Client: The target is a bacterial STAS/SEC14 domain-containing protein: MERVYFTEYKGKKLLYIDMSKCSAEEMFAVIANAREIIRNQPEASVFSLTDVTDAWFDPEVIDAMKEFVAGDKPYVVAAAVVGVTGRVMKLFGRRLVLFDTIEQAKEWLADR

The starting minibinder is: NLDEEFTLDEARSELFSLLVEELNERSPLSNKEINDYSIGNAADSFDDKDEDKKYTLKEIKEKKEEILSQ

Structure prediction before any mutation:
Amino acid sequence: MERVYFTEYKGKKLLYIDMSKCSAEEMFAVIANAREIIRNQPEASVFSLTDVTDAWFDPEVIDAMKEFVAGDKPYVVAAAVVGVTGRVMKLFGRRLVLFDTIEQAKEWLADR
Amino acid sequence: NLDEEFTLDEARSELFSLLVEELNERSPLSNKEINDYSIGNAADSFDDKDEDKKYTLKEIKEKKEEILSQ
């Protein structure tokens, strides 16, 4: 799937999750796809980068995002997010780290 | 159940939902404007300093009314 795929940066395998410009329905589809991919990984093995720039956030999407983040806990070592403000991040939960740019997020993830 | 207890994160999510629901029913604002307004107010409500504090549904609804009275 073009929105959710593994990529490599400085020798580190990263799961890229592209939620940019998603409608609510696209968000649910990306979440379902990402969950499937992550569940098939070894525990404590996933480094994810999620881009939510211009994504649609209504209450149903926020609830789905929170559930997704909670369900990832056994698999994800570090999760970086770009594309939202610190205010919006308060609704996602506390396990995510926000960056201004994809490049900054990739650098942080590579150093984990 | 007005006595139902919510954690901080749950209270913000509930407040967001309540604000969107009411504004969709009575406001001329666009869906985007409603969501942006509601997210901001939900994120800014409730003090981050006491992570163990629980909030009742009653308190959350009172916060909603406070916000909408502005």

All structures and outcomes here are computed predictions, and real binding may differ. What does S17A do in the first trial?

Consultant: It ranks far higher and becomes the incumbent. In the binder's first helix, Ala17 packs against target Pro59 as serine did, and binder Arg12 gains contact with target Leu91. A small nonpolar side chain probably suits the proline ring better than a hydroxyl does.

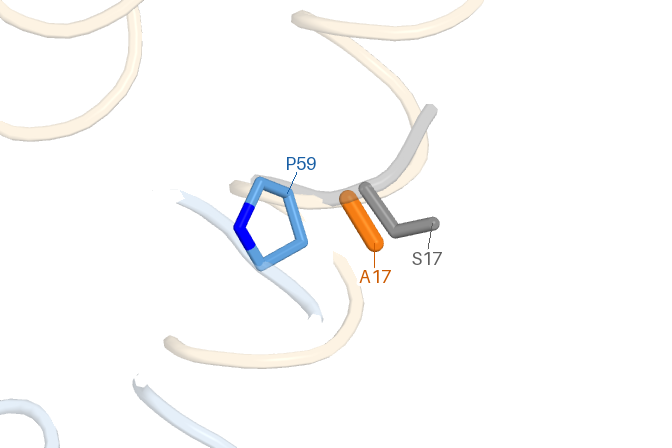
S17A beside target Pro59, with the old side chain gray, the new one orange and the target blue. Dashes in these pictures mark polar contacts in a single prediction; the text follows the consensus of the predictions, so the two can differ.

Client: What about D9L with D48H?

Consultant: The pair is far inferior by the score, with no reliable placement on the target. Binder Asp9, in the first helix, formed a salt bridge with target Lys66, and Asp48, in a loop, formed one with target Lys90. Removing acids opposite lysines may be costly, though either substitution could be responsible.

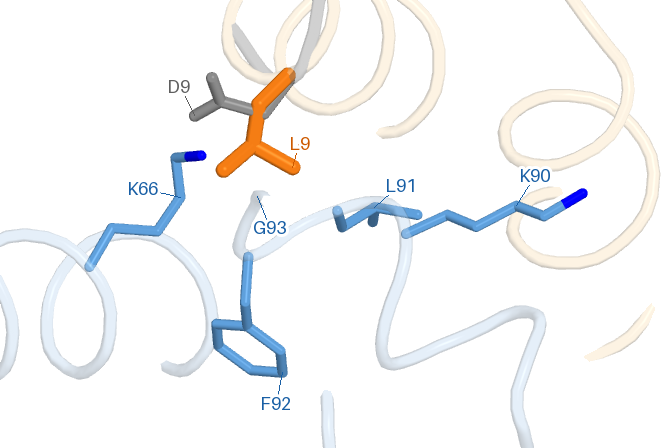
D9L with target Lys66, Phe92 and Gly93.

Client: And F16H, A17D, K32A and S38A together?

Consultant: This variant ranks far lower, and its position is uncertain. Binder Phe16 lay against target Asp58, Pro59, Ile62 and Leu91, and Ala17 against Pro59. In the second helix, Lys32 only grazed target Trp56 and Ser38 had no lasting contact. I suspect the added polarity at a largely hydrophobic patch, but the effects cannot be separated.

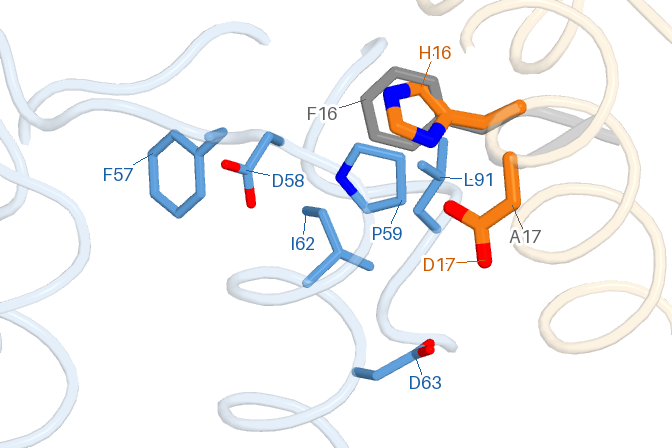
F16H and A17D near target Asp58, Pro59, Ile62 and Leu91.

Client: How does I39K fare?

Consultant: It is expected to be a much weaker binder, with no dependable pose. Ile39, in the binder's second helix, packed against target Val88. Lysine likely fits poorly on that nonpolar surface, with the target's positive Arg87 next door.

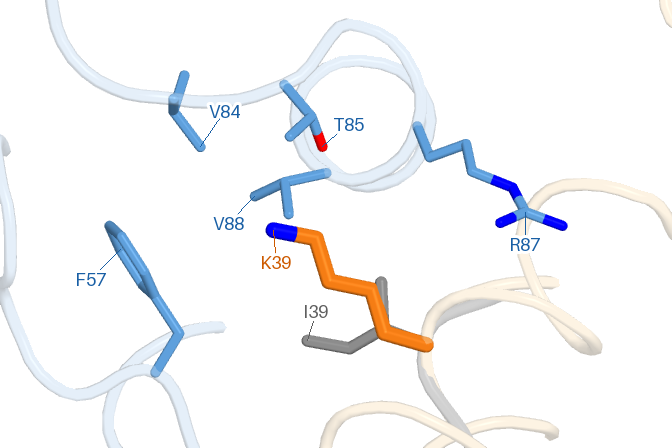
I39K near target Arg87 and Val88.

Client: What if A17K is combined with N31F?

Consultant: The design ranks far lower and cannot be placed with confidence. Binder Ala17 sat against target Pro59, while Asn31, in the second helix, just brushed target Trp56. A long, charged lysine may crowd the proline, though the bulky phenylalanine could also contribute.

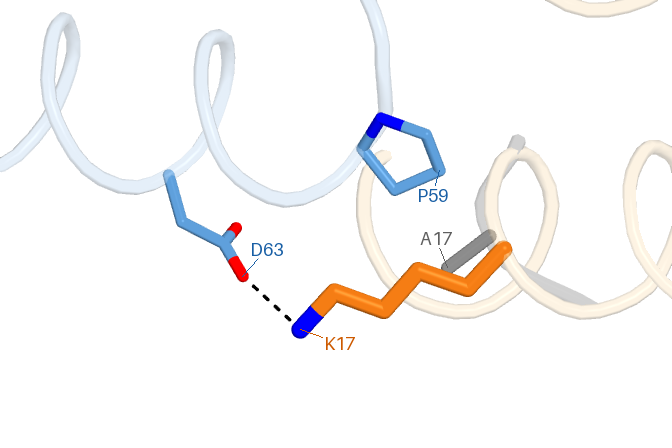
A17K with target Pro59 and Asp63.

Client: What happens with K32P?

Consultant: It is far inferior by the score, and the binding arrangement becomes unclear. Binder Lys32 hardly touched target Trp56, so lost contact explains little. Proline lacks a backbone NH and probably disturbs the second helix.

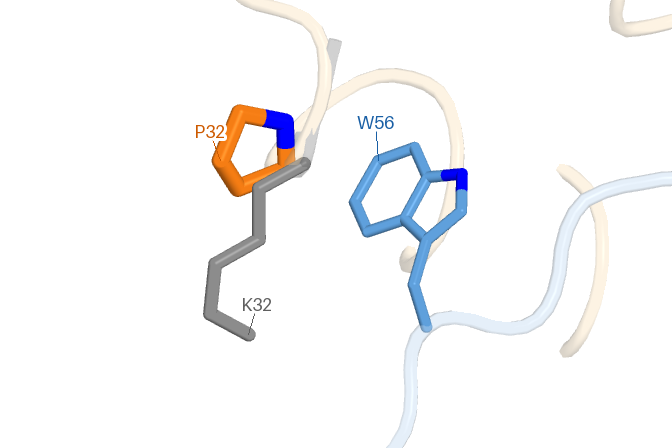
K32P beside target Trp56.

Client: And R12M, in the first helix?

Consultant: That ranks far lower. Methionine keeps the packing on target Lys90 and Leu91 and removes a positive charge near Lys90, which sounds helpful. However, binder Asp9 trades its salt bridge with target Lys66 for one with Arg94, and binder Asn35 loses its hydrogen bond to the backbone of target Phe57. Arginine may help keep the whole interface aligned.

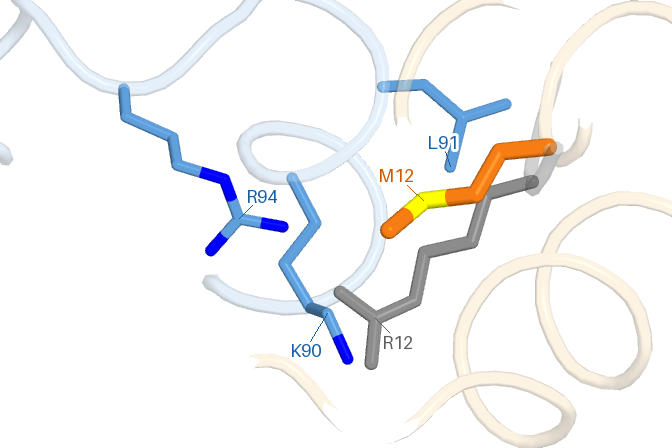
R12M with target Lys90, Leu91 and Arg94.

Client: What does I39F do?

Consultant: It is predicted to be a weaker binder. The pose shifts, with Phe39 contacting target Leu98 where isoleucine met Val88. Binder Phe16 and Val20 reach target Phe57, but binder Asp9 loses its salt bridge to target Lys66. Together with the lysine result, this suggests that shape matters here as well as hydrophobicity.

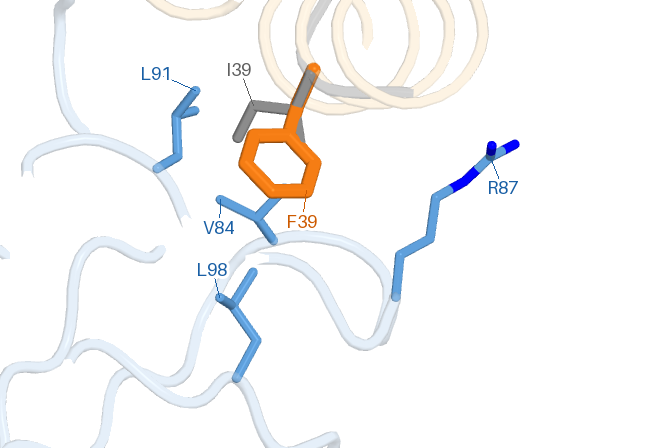
I39F with target Val84, Arg87, Leu91 and Leu98.

Client: How about F16L, R26V, N35A and K49E?

Consultant: The set ranks far lower, with no trustworthy pose. Leucine shrinks the binder side chain covering target Pro59, Ile62 and Leu91. Alanine removes the Asn35 side chain, which met target Trp56 and bonded to the Phe57 backbone. Binder Arg26 and Lys49 had no regular contacts, so the first two losses are likelier causes, though neither is isolated.

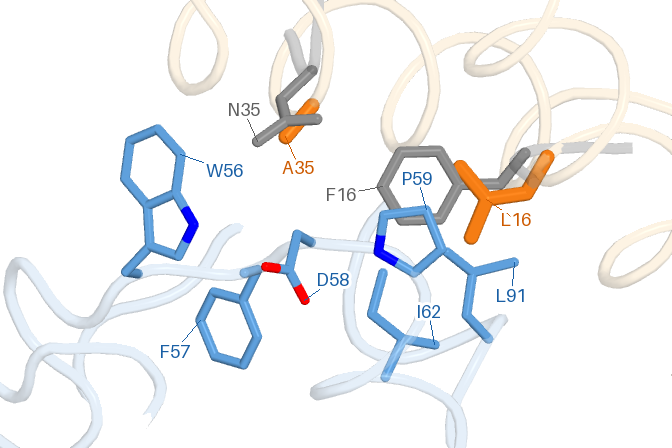
F16L and N35A with target Trp56, Phe57, Pro59, Ile62 and Leu91.

Client: What about E51P, in a binder loop?

Consultant: It is inferior by the score. Glu51 had only a marginal contact with target Arg94, and proline has no consistent one. Binder Ser13 gains a hydrogen bond to the backbone of target Leu91, but binder Asp48 loses its salt bridge with target Lys90, perhaps because proline reshapes the loop.

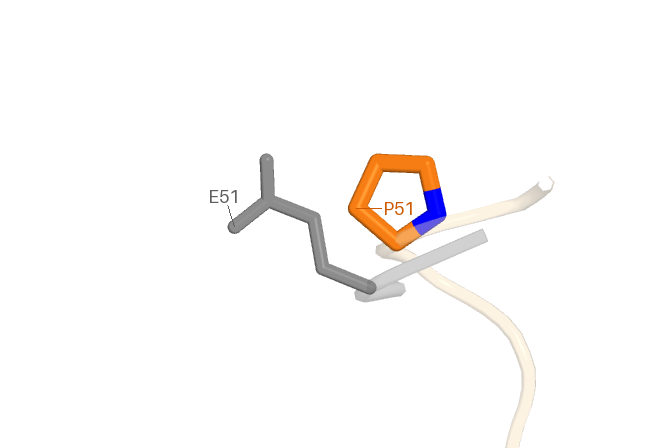
E51P, with no target residue close enough to draw.

Client: And A17T with I39E?

Consultant: A much weaker binder is expected, and no clear pose emerges. Threonine brings a branch and a hydroxyl to the spot facing target Pro59, while glutamate puts a charge where isoleucine met target Val88. Both fit the idea that these sites prefer nonpolar partners, but their shares are unknown.

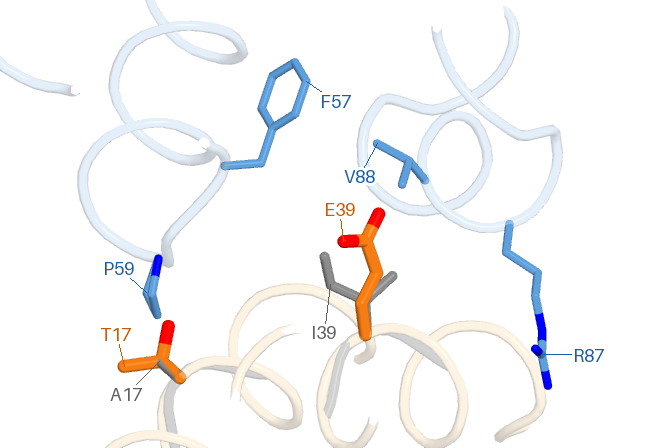
A17T and I39E near target Pro59, Arg87 and Val88.

Client: What do T7E and L8V do?

Consultant: They rank higher, and both are carried into the new incumbent. These positions, where the binder's first helix begins, have no persistent target contact before or after. Binder Arg12 gains a hydrogen bond to the backbone of target Lys90, so the benefit may be indirect, through how the helix sits.

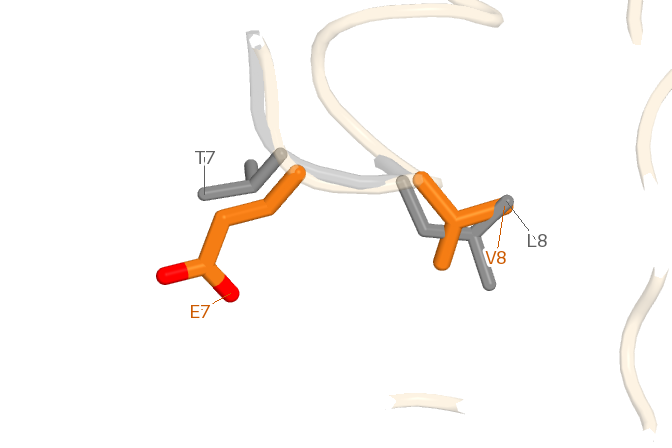
T7E and L8V, with no target residue within drawing range.

Client: How does N35I fare?

Consultant: It ranks far lower. Binder Ile35 still packs on target Trp56 and Asp58, but cannot make asparagine's hydrogen bond to the Phe57 backbone. Binder Arg12 also loses its bond to target Lys90 and its contact with Leu91, and the salt bridge from binder Asp48 disappears. In this setting, nothing seems to compensate.

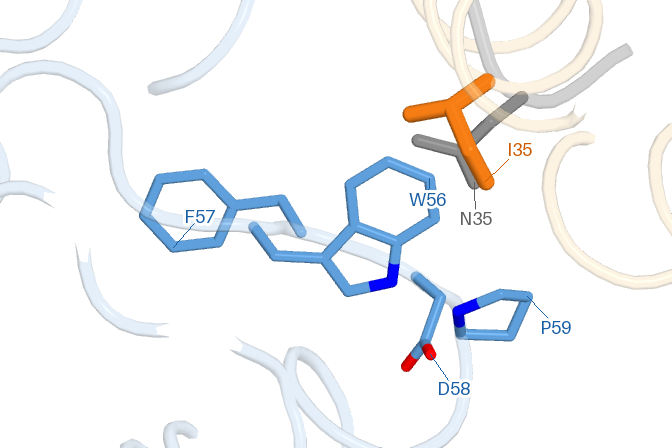
N35I with target Trp56, Phe57 and Asp58.

Client: What about S13N, F16Y, N35A and E51K?

Consultant: The combination is far inferior by the score and has no well-defined pose. Binder Ser13 rested against target Lys66. Tyrosine adds a hydroxyl at the Phe16 contact, alanine again removes the bond to target Phe57, and lysine reverses the charge that, in this incumbent, pairs with target Arg94. Any of these could contribute.

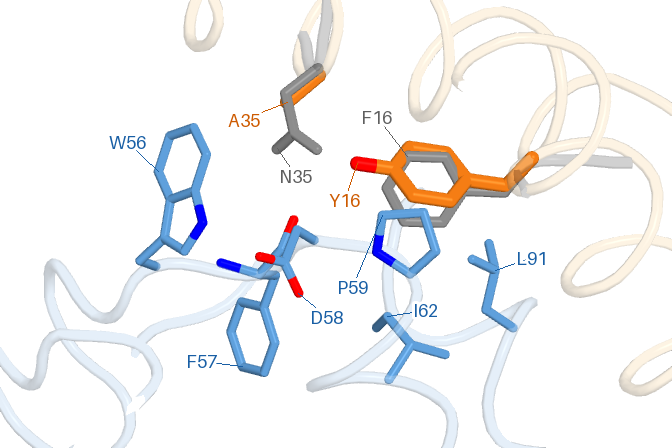
F16Y and N35A with target Trp56, Phe57, Pro59, Ile62 and Leu91.

Client: And N31S together with N35I?

Consultant: The pair ranks lower than the incumbent, though by less than N35I alone. Binder Ser31 skims target Trp56 as asparagine did, and Ile35 packs without the Phe57 bond. Binder Ile39 and Ala43 gain packing on target Arg87 and Lys90, respectively, while binder Arg12 and Gly40 lose hydrogen bonds. The smaller serine may help accommodate isoleucine one turn away.

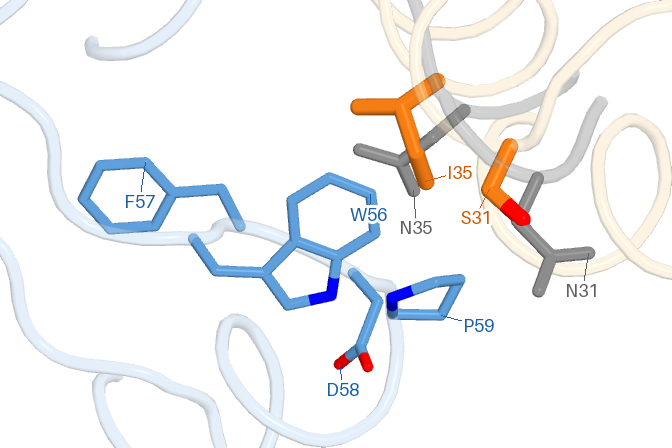
N31S and N35I with target Trp56, Phe57 and Asp58.

Client: What does N31S do alone?

Consultant: It is about level by the score, so the incumbent stays. The touch on target Trp56 remains faint. Binder Lys32 gains packing on Trp56 and binder Asp9 a salt bridge with target Arg95, without evident benefit.

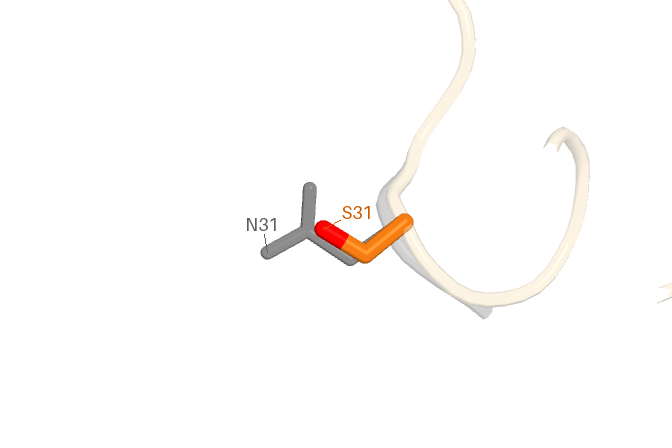
N31S, with no target residue near enough to show.

Client: What about V20Y, N24K, N31S and N35I?

Consultant: This is expected to be a stronger binder, and all four are kept. In the first helix, Tyr20 covers target Asp58 and Pro59, where valine reached only Pro59; position 24 still has no stable contact. Binder Ser31 now rests on target Trp56, and Ile35 packs against Trp56, Phe57 and Asp58. Since N31S with N35I ranked lower, V20Y, N24K or both make the difference. The aromatic ring plausibly completes a packed surface that offsets the missing hydrogen bond.

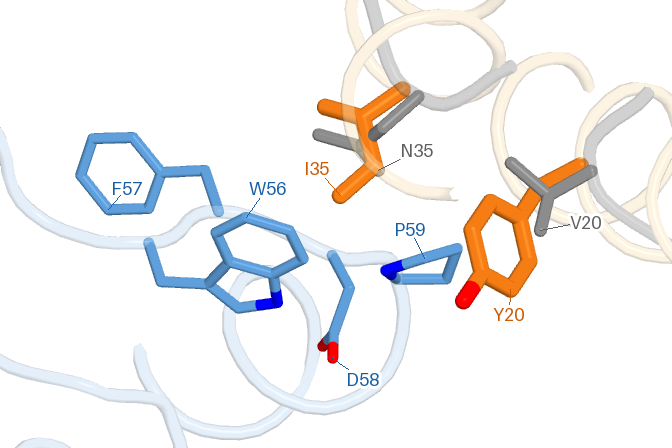
V20Y and N35I with target Trp56, Phe57, Asp58 and Pro59.

Client: Which design is best overall?

Consultant: That last one, which carries T7E, L8V, S17A, V20Y, N24K, N31S and N35I. It ranks far above the start and has a confidently predicted interface.

Its sequence is: NLDEEFEVDEARSELFALLYEELKERSPLSSKEIIDYSIGNAADSFDDKDEDKKYTLKEIKEKKEEILSQ

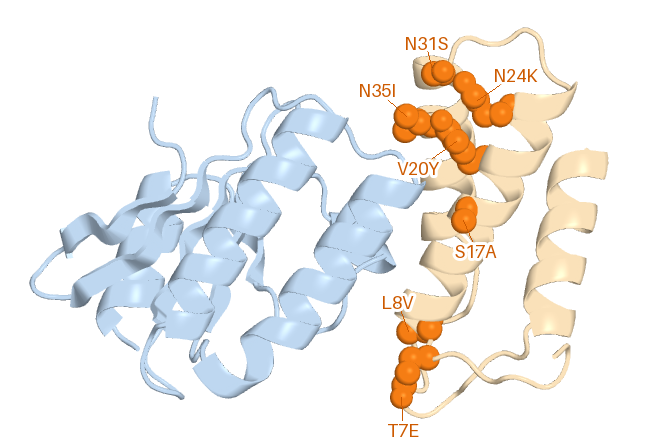
The final complex, with the target pale blue, the binder pale orange and side chains differing from the start as orange spheres.

Client: What does this target want from a binder?

Consultant: The predictions favor close, largely nonpolar packing. Binder Phe16 covers target Pro59, Ile62 and Leu91, small Ala17 and aromatic Tyr20 meet Pro59, and branched Ile39 fits Val88 and Leu91. Against target Trp56 and Phe57, position 35 favors hydrogen-bonding asparagine unless isoleucine comes with the accompanying substitutions at 20, 24 and 31.

Around that core, the best design sets acids opposite basic residues: binder Asp9 and Glu10 pair with target Lys66, and Asp44 with target Arg87. Binder Arg12 is worth keeping despite the like charge of target Lys90, whose backbone it bonds to.

The predictions argue against lysine or an aromatic ring at binder position 39, methionine at 12, and proline at 32 or 51. Replacing Phe16 or putting larger polar residues at 17 also looks unfavorable, although those substitutions appear only in combinations.